Client: The target is a helix-turn-helix protein from Eubacteriales.

Target sequence: MENKFASRLKILRMSHRMTQDQVANYLGASRQAIANYEHGKRECGIDSLIMLSDLFGVTVDYLVGHSDEKN

Starting nanobody sequence: QVQLVESGGGMVQPGGSLRLSCAASGFAVGSNSMSWVRRAPGKGPEWVSTIFGRSGYIDYADSVKGRFTISRDNAKNTLYLQMNSLKPEDTALYYCAKLGFDPENGFEYWGQGTQVTVSS

This is the structural model for those sequences.
Amino acid sequence: MENKFASRLKILRMSHRMTQDQVANYLGASRQAIANYEHGKRECGIDSLIMLSDLFGVTVDYLVGHSDEKN
Amino acid sequence: QVQLVESGGGMVQPGGSLRLSCAASGFAVGSNSMSWVRRAPGKGPEWVSTIFGRSGYIDYADSVKGRFTISRDNAKNTLYLQMNSLKPEDTALYYCAKLGFDPENGFEYWGQGTQVTVSS
């Protein structure tokens, strides 16, 4: 199963020059949780999706792969 | 198109203060990750601070924590850097940067910079 969330999270994090630790601190999660999201091993909850949408300035639709438009 | 214009630089004595401005056009400052980066004479770029996306989450380089404050005015589409307790090692050309991938403008976009000189 291909997970657009995992790849988009990684690309957004790297293009915003953030480490996994910085994203984890923002979400109140562990670095390993971010690594698991980026490798497609787990998915985050709705609250974390909203926080990530705000952190990177993109829509939730973009994050989960429902749209290719970031805004 | 994306445009970033820095201003507010100048000469100041150690211990002084300056406020830098970055006027942006072509995108919304309040929805994008914005950074200040500086380049001291003879050195490569050094990250100073970032305000992330719509969240307003902020991070600073250790060298400026407690002395510099990043902020933005979304209505004026402008990013700021308040610099207090300036030291000679803060002397640099200061750039405003828009982060994140943009198909039209690439991964990062930088302004022309504004010079800050701290000397007695």

Consultant: Every structure and effect here comes from computational prediction, not measurement.

Client: Take the starting binder as the reference. If S55Y were the only difference, would binding remain the same?

Consultant: No, it is predicted to decrease. Binder S55, in CDR2, lies against target Y26 and D54 and forms a backbone hydrogen bond with D54. The mutant has no reliable placement on the target, perhaps because tyrosine crowds this close approach.

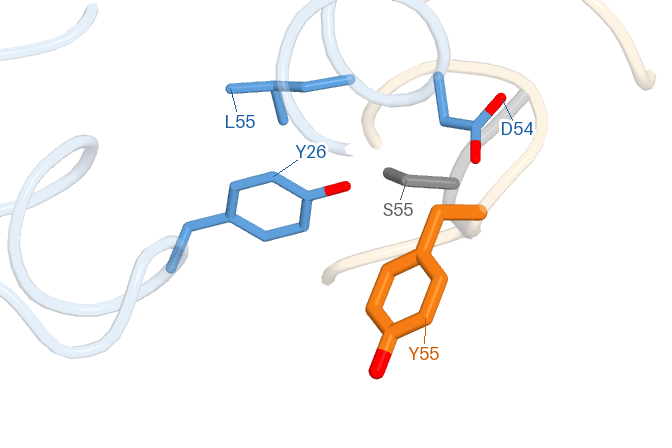
Binder S55Y, with the old side chain in gray, the new one in orange, and target Y26, D54 and L55 in blue. Dashes in these pictures mark polar contacts in a single prediction; the description keeps to bonds found in a majority of the models.

Client: Does R54M reduce the binder's affinity?

Consultant: Yes, predicted affinity falls sharply. Binder R54, in CDR2, forms a salt bridge with target D54 and hydrogen bonds to target S53 and the backbone of V58. Methionine's side chain can supply none of these, which may explain why no dependable complex emerges.

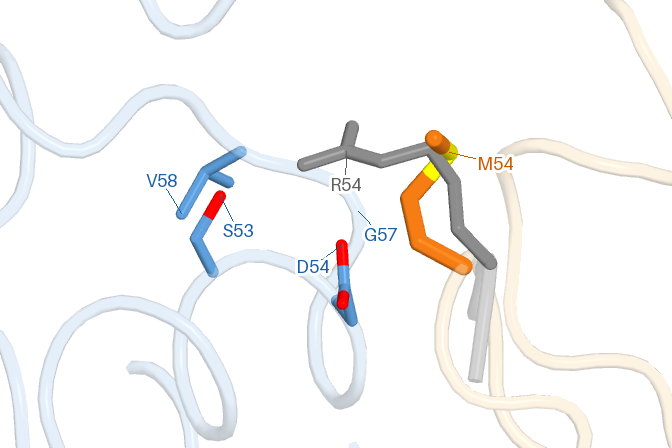
Binder R54M laid onto the reference pose, beside target S53, D54, G57 and V58.

Client: Does D59F make the binder stick better?

Consultant: No, it makes modelled binding far worse. Binder D59, in CDR2, hydrogen bonds to target Q22. The mutant's position is uncertain, but a bulky ring unable to make that bond probably suits this polar partner poorly.

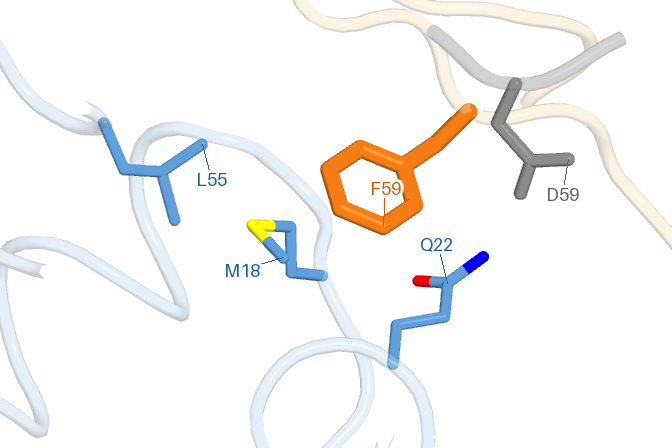
Binder D59F with target M18, Q22 and L55.

Client: Would you classify binding after S55W as increased, decreased or unchanged?

Consultant: Greatly decreased, in the prediction. The serine's fit against target Y26 and D54 gives way to no convincing arrangement. Tryptophan is larger than tyrosine and fares worse, which suggests that space here is limited.

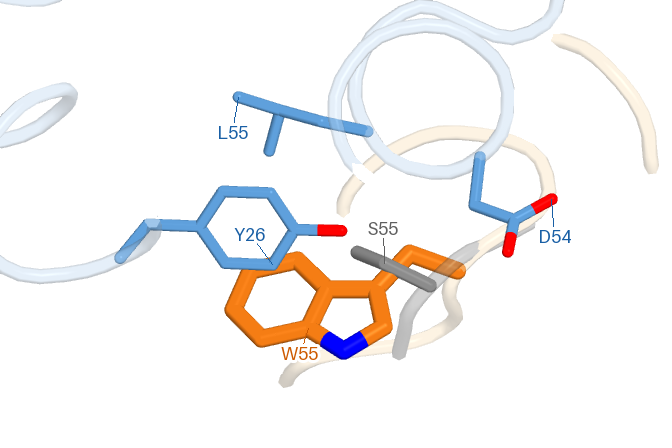
Binder S55W with target Y26, D54 and L55.

Client: If S33Y were the only change to the reference, would binding stay the same?

Consultant: No, it is expected to drop steeply. Binder S33, in CDR1, touches target H16 and hydrogen bonds to it. Tyrosine keeps a hydroxyl but holds it much farther out, probably too far for that bond, although the mutant's geometry is unresolved.

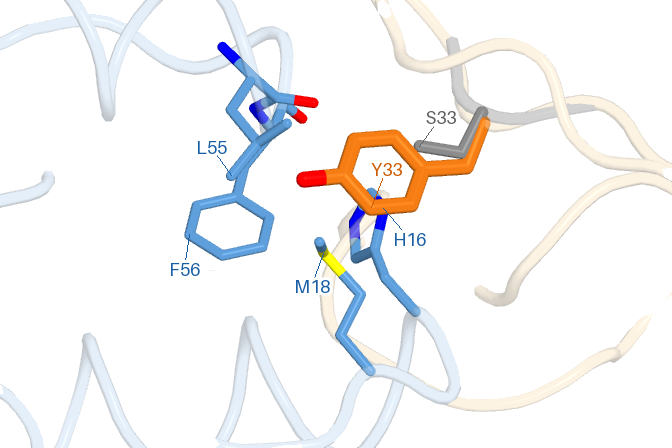
Binder S33Y laid onto the reference pose, near target H16, M18, L55 and F56.

Client: Does G53L reduce affinity for the target?

Consultant: Yes, the computed loss is large. Binder G53, in CDR2, makes a backbone-to-backbone hydrogen bond with target L55. The mutant cannot be placed with confidence. Having no side chain may be what lets glycine bring the backbones together.

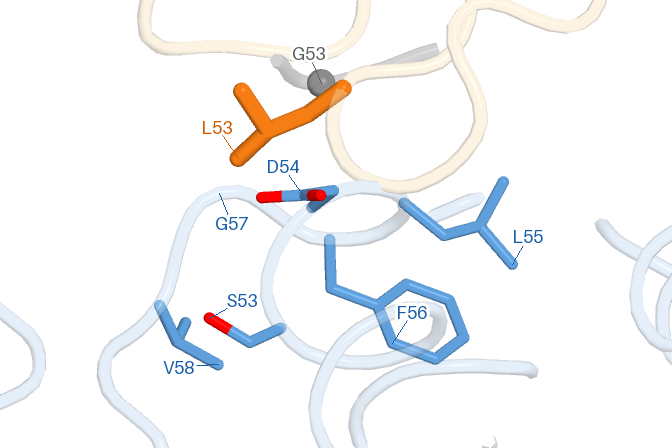
Binder G53L laid onto the reference pose, along target S53 through V58.

Client: Does N105R help the binder stick?

Consultant: No, predicted binding is worse. Binder N105, in CDR3, has no consistent contact with the target, and the mutant has no trustworthy pose, so the contacts do not explain this result.

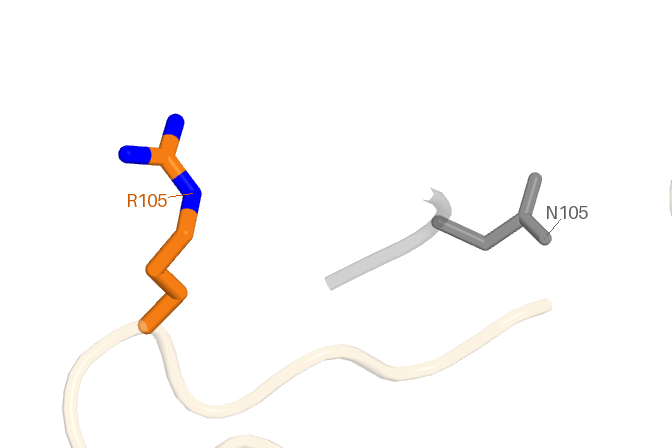
Binder N105R laid onto the reference pose, with no target residue close enough to draw.

Client: How would you classify the effect of F101E?

Consultant: As a large decrease in predicted binding. Binder F101, in CDR3, makes a hydrogen bond involving backbone to target K70, while the mutant finds no clear position. Glutamate could in principle keep such a bond, so losing the ring or adding a charge is the likelier cause.

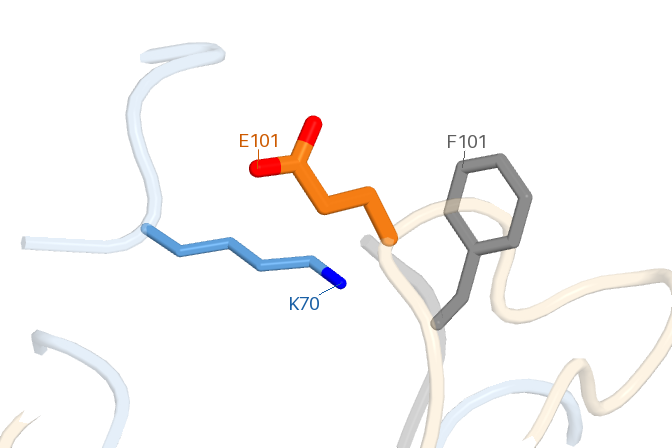
Binder F101E laid onto the reference pose, near target K70.

Client: With Y57N as the only difference, would binding remain the same?

Consultant: No, it is predicted to be far weaker. Binder Y57, in CDR2, rests against target M18, Y26 and L55, a largely hydrophobic patch. Short, polar asparagine probably cannot cover that surface, and the modelled complex becomes unreliable.

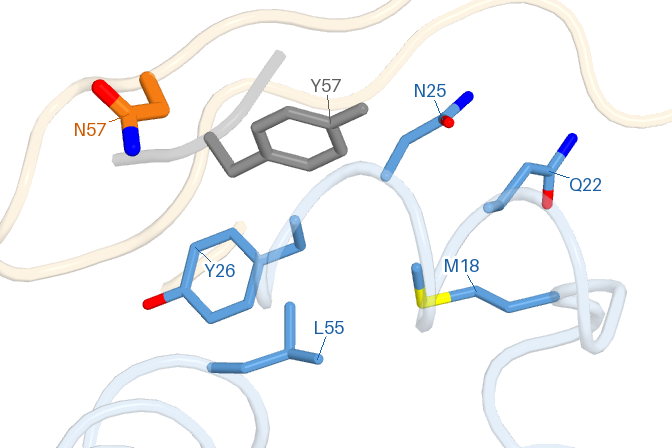
Binder Y57N with target M18, Q22, N25, Y26 and L55.

Client: Does R54K reduce the binder's affinity?

Consultant: Yes, it reduces the expected affinity and leaves the pose in doubt. Lysine keeps the positive charge that suits target D54, and it costs less than methionine. However, it lacks arginine's branched array of hydrogen bond donors, which may be needed to engage target S53 and V58 as well.

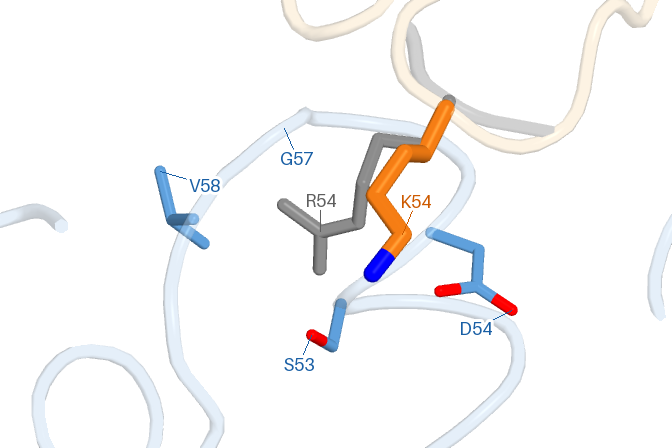
Binder R54K with target S53, D54, G57 and V58.

Client: Does Y57W make the binder stick better?

Consultant: Yes, it improves predicted binding, and this mutant replaces the starting design as the reference. Tryptophan keeps the tyrosine's contacts with target M18, Y26 and L55 and also reaches Q22 and N25. The broader ring plausibly covers the patch better, outweighing the loss of the hydrogen bond between binder F101 and target K70.

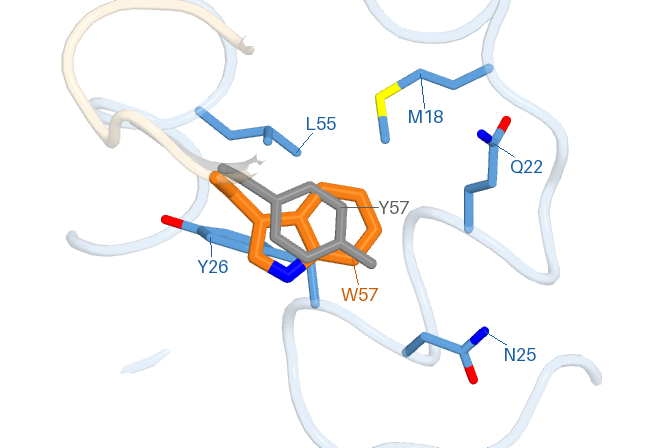
Binder Y57W with target M18, Q22, N25, Y26 and L55.

Client: Is binding increased, decreased or unchanged when G106P is added?

Consultant: Increased, by prediction, so G106P joins Y57W in the reference. Binder G106, in CDR3, has no steady partner, whereas proline lies against target R17. Elsewhere, binder F52 gains contact with target H16, and binder F101 with target L12 and H16. In exchange, binder S33 stops packing against target H16, binder R54 leaves target G57, and binder G100 loses its backbone hydrogen bond to target S15. Proline restricts the backbone, so the benefit may come from shaping the loop as well as from its own contact.

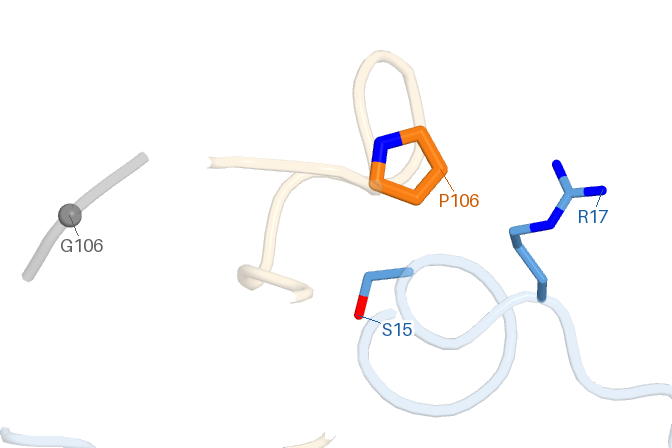
Binder G106P, with the old binder laid onto the new pose, near target S15 and R17.

Client: If F101D were the only difference from this reference, would binding stay the same?

Consultant: No, modelled binding decreases. Binder F101 now nestles among target L12, H16, V58 and K70, while aspartate only grazes target S15 and K70. The contacts given up with G106P return, and binder F52 loses target H16. As with glutamate, an acidic side chain seems a poor substitute for the ring, even with a target lysine nearby.

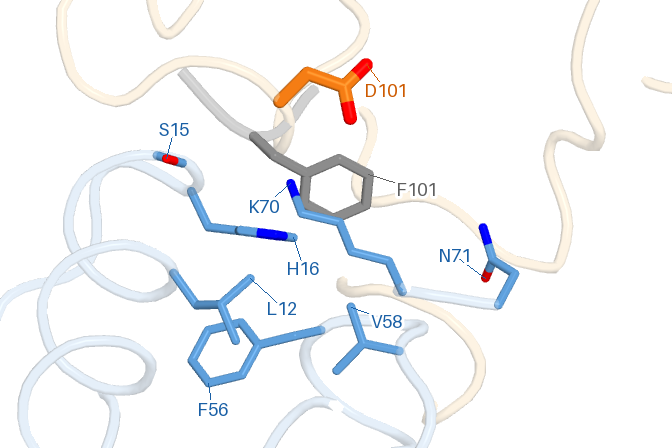
Binder F101D with target L12, S15, H16, V58 and K70 among the residues drawn.

Client: Does F52E lower affinity?

Consultant: Yes, predicted affinity is far lower. Binder F52, in CDR2, sits against target H16, M18 and L55, and the mutant has no credible binding arrangement. Burying a charge beside methionine and leucine is probably costly.

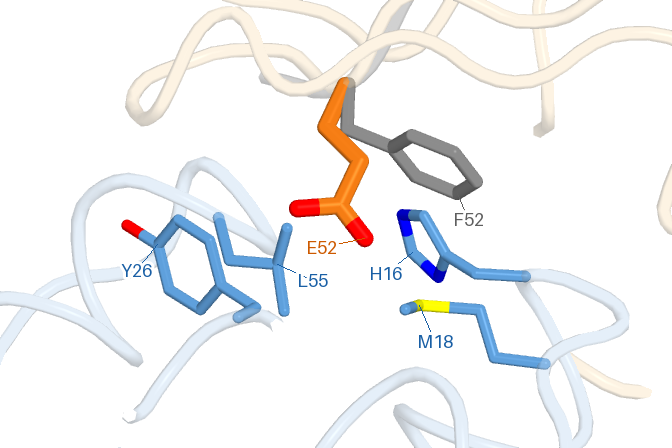
Binder F52E laid onto the reference pose, near target H16, M18, Y26 and L55.

Client: Does R54F give the binder a better grip?

Consultant: No, computed binding is much worse, with no settled pose. Phenylalanine offers bulk, but neither the salt bridge to target D54 nor side-chain hydrogen bonds to target S53 and V58. Together with methionine and lysine, it points to a need for arginine's particular polar chemistry.

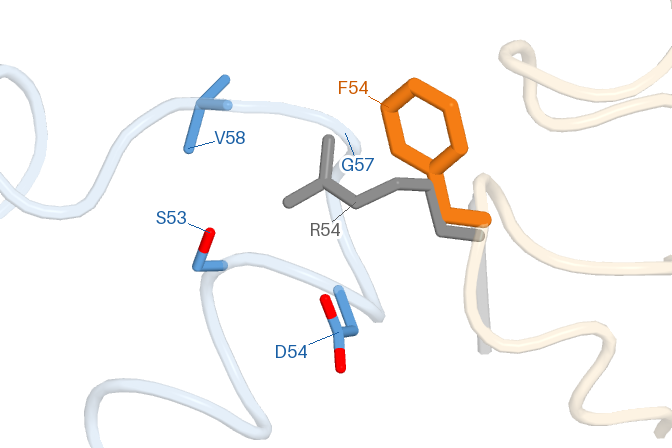
Binder R54F with target S53, D54, G57 and V58.

Client: How would you classify binding after P103L?

Consultant: Decreased, in the prediction. Binder P103, in CDR3, touches target I11, M14 and S15, and so does leucine. The contacts therefore give no explanation, though proline's rigidity may help hold the loop.

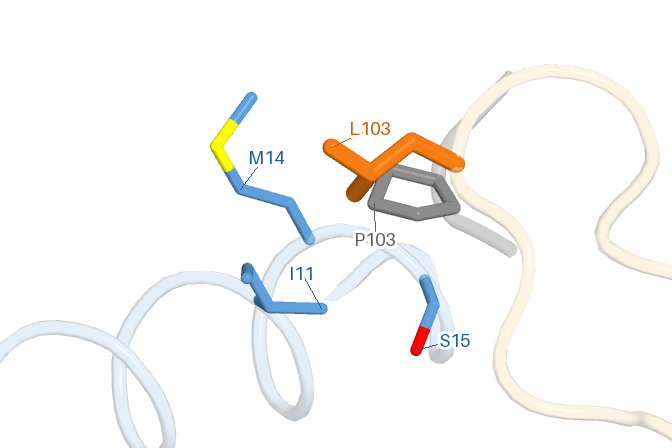
Binder P103L with target I11, M14 and S15.

Client: If L99M were the only change, would binding remain the same?

Consultant: No, it is predicted to increase, and the mutation is carried into the reference. Binder L99, in CDR3, contacts target H16. Methionine keeps that contact and adds target R17, probably because its longer, more flexible chain reaches farther.

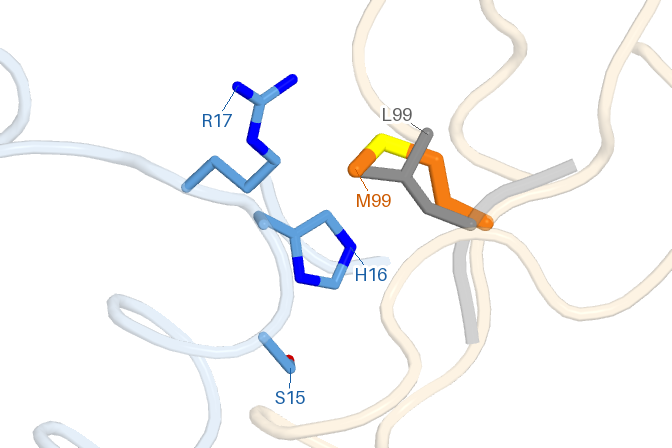
Binder L99M with target S15, H16 and R17.

Client: Does G100S reduce the binder's affinity?

Consultant: Yes, it reduces modelled affinity. At this CDR3 position, glycine and serine both merely brush target S15 and H16, so the contacts leave the loss unexplained. The loop may prefer a backbone shape that glycine adopts more easily.

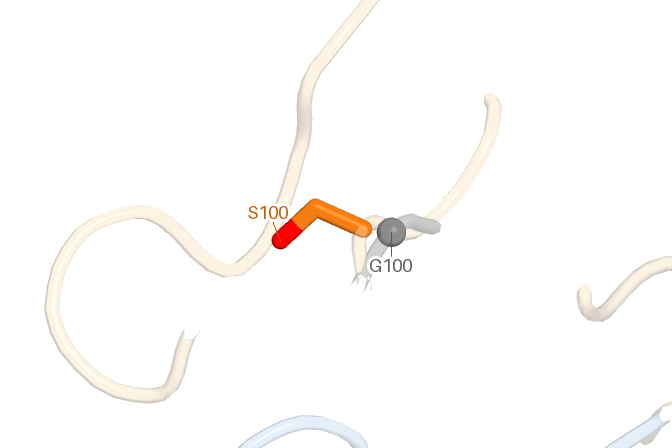
Binder G100S, with no target residue close enough to draw.

Client: Does W57F make the binder stick better?

Consultant: No, predicted binding stays roughly where it is, and the reference keeps tryptophan. In the current reference, binder W57 rests on just target Y26 and L55, while phenylalanine touches those and M18. Either ring appears to serve this hydrophobic patch.

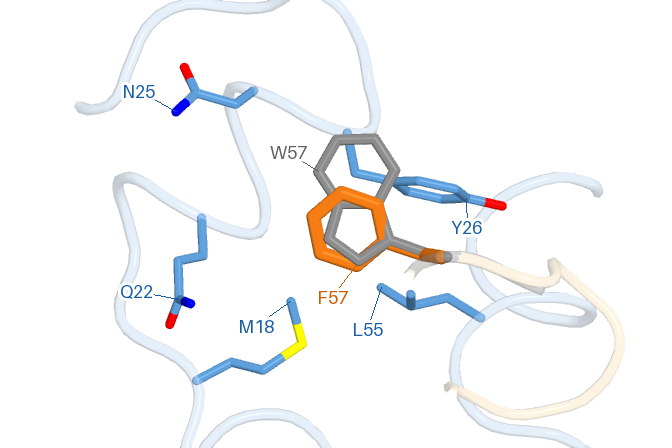
Binder W57F with target M18, Q22, N25, Y26 and L55.

Client: Which design is best overall?

Consultant: The one carrying Y57W, G106P and L99M. It is predicted to bind far better than the start, with a confidently modelled interface.

Its sequence is: QVQLVESGGGMVQPGGSLRLSCAASGFAVGSNSMSWVRRAPGKGPEWVSTIFGRSGWIDYADSVKGRFTISRDNAKNTLYLQMNSLKPEDTALYYCAKMGFDPENPFEYWGQGTQVTVSS

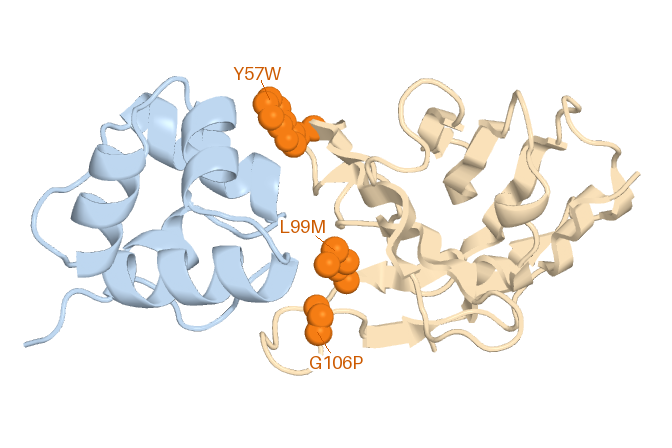
The whole final complex, with the target in pale blue, the binder in pale orange, and the side chains changed by Y57W, L99M and G106P as orange spheres.

Client: What does this target want from a binder?

Consultant: The predictions favor a CDR2 that fits closely along target S53 through V58. That means arginine at binder position 54 for the salt bridge and hydrogen bonds, flanked by small G53 and S55, whose backbones bond to the target's. They favor aromatic rings over the patch around target M18, Y26 and L55, with phenylalanine at binder position 52 and tryptophan or phenylalanine at 57. Binder S33 and D59 provide short polar partners for target H16 and Q22, respectively.

In CDR3, they favor binder M99 and P106 against target R17, binder F101 among target L12, H16, V58 and K70, and binder P103 on the helix bearing target I11, M14 and S15. Binder G100 and N105 are preferred to the replacements tried, despite little or no contact.

On the binder, the predictions argue against bulky side chains at 33, 53, 55 and 59, acidic ones at 52 and 101, a small polar one at 57, and replacing R54, even with lysine.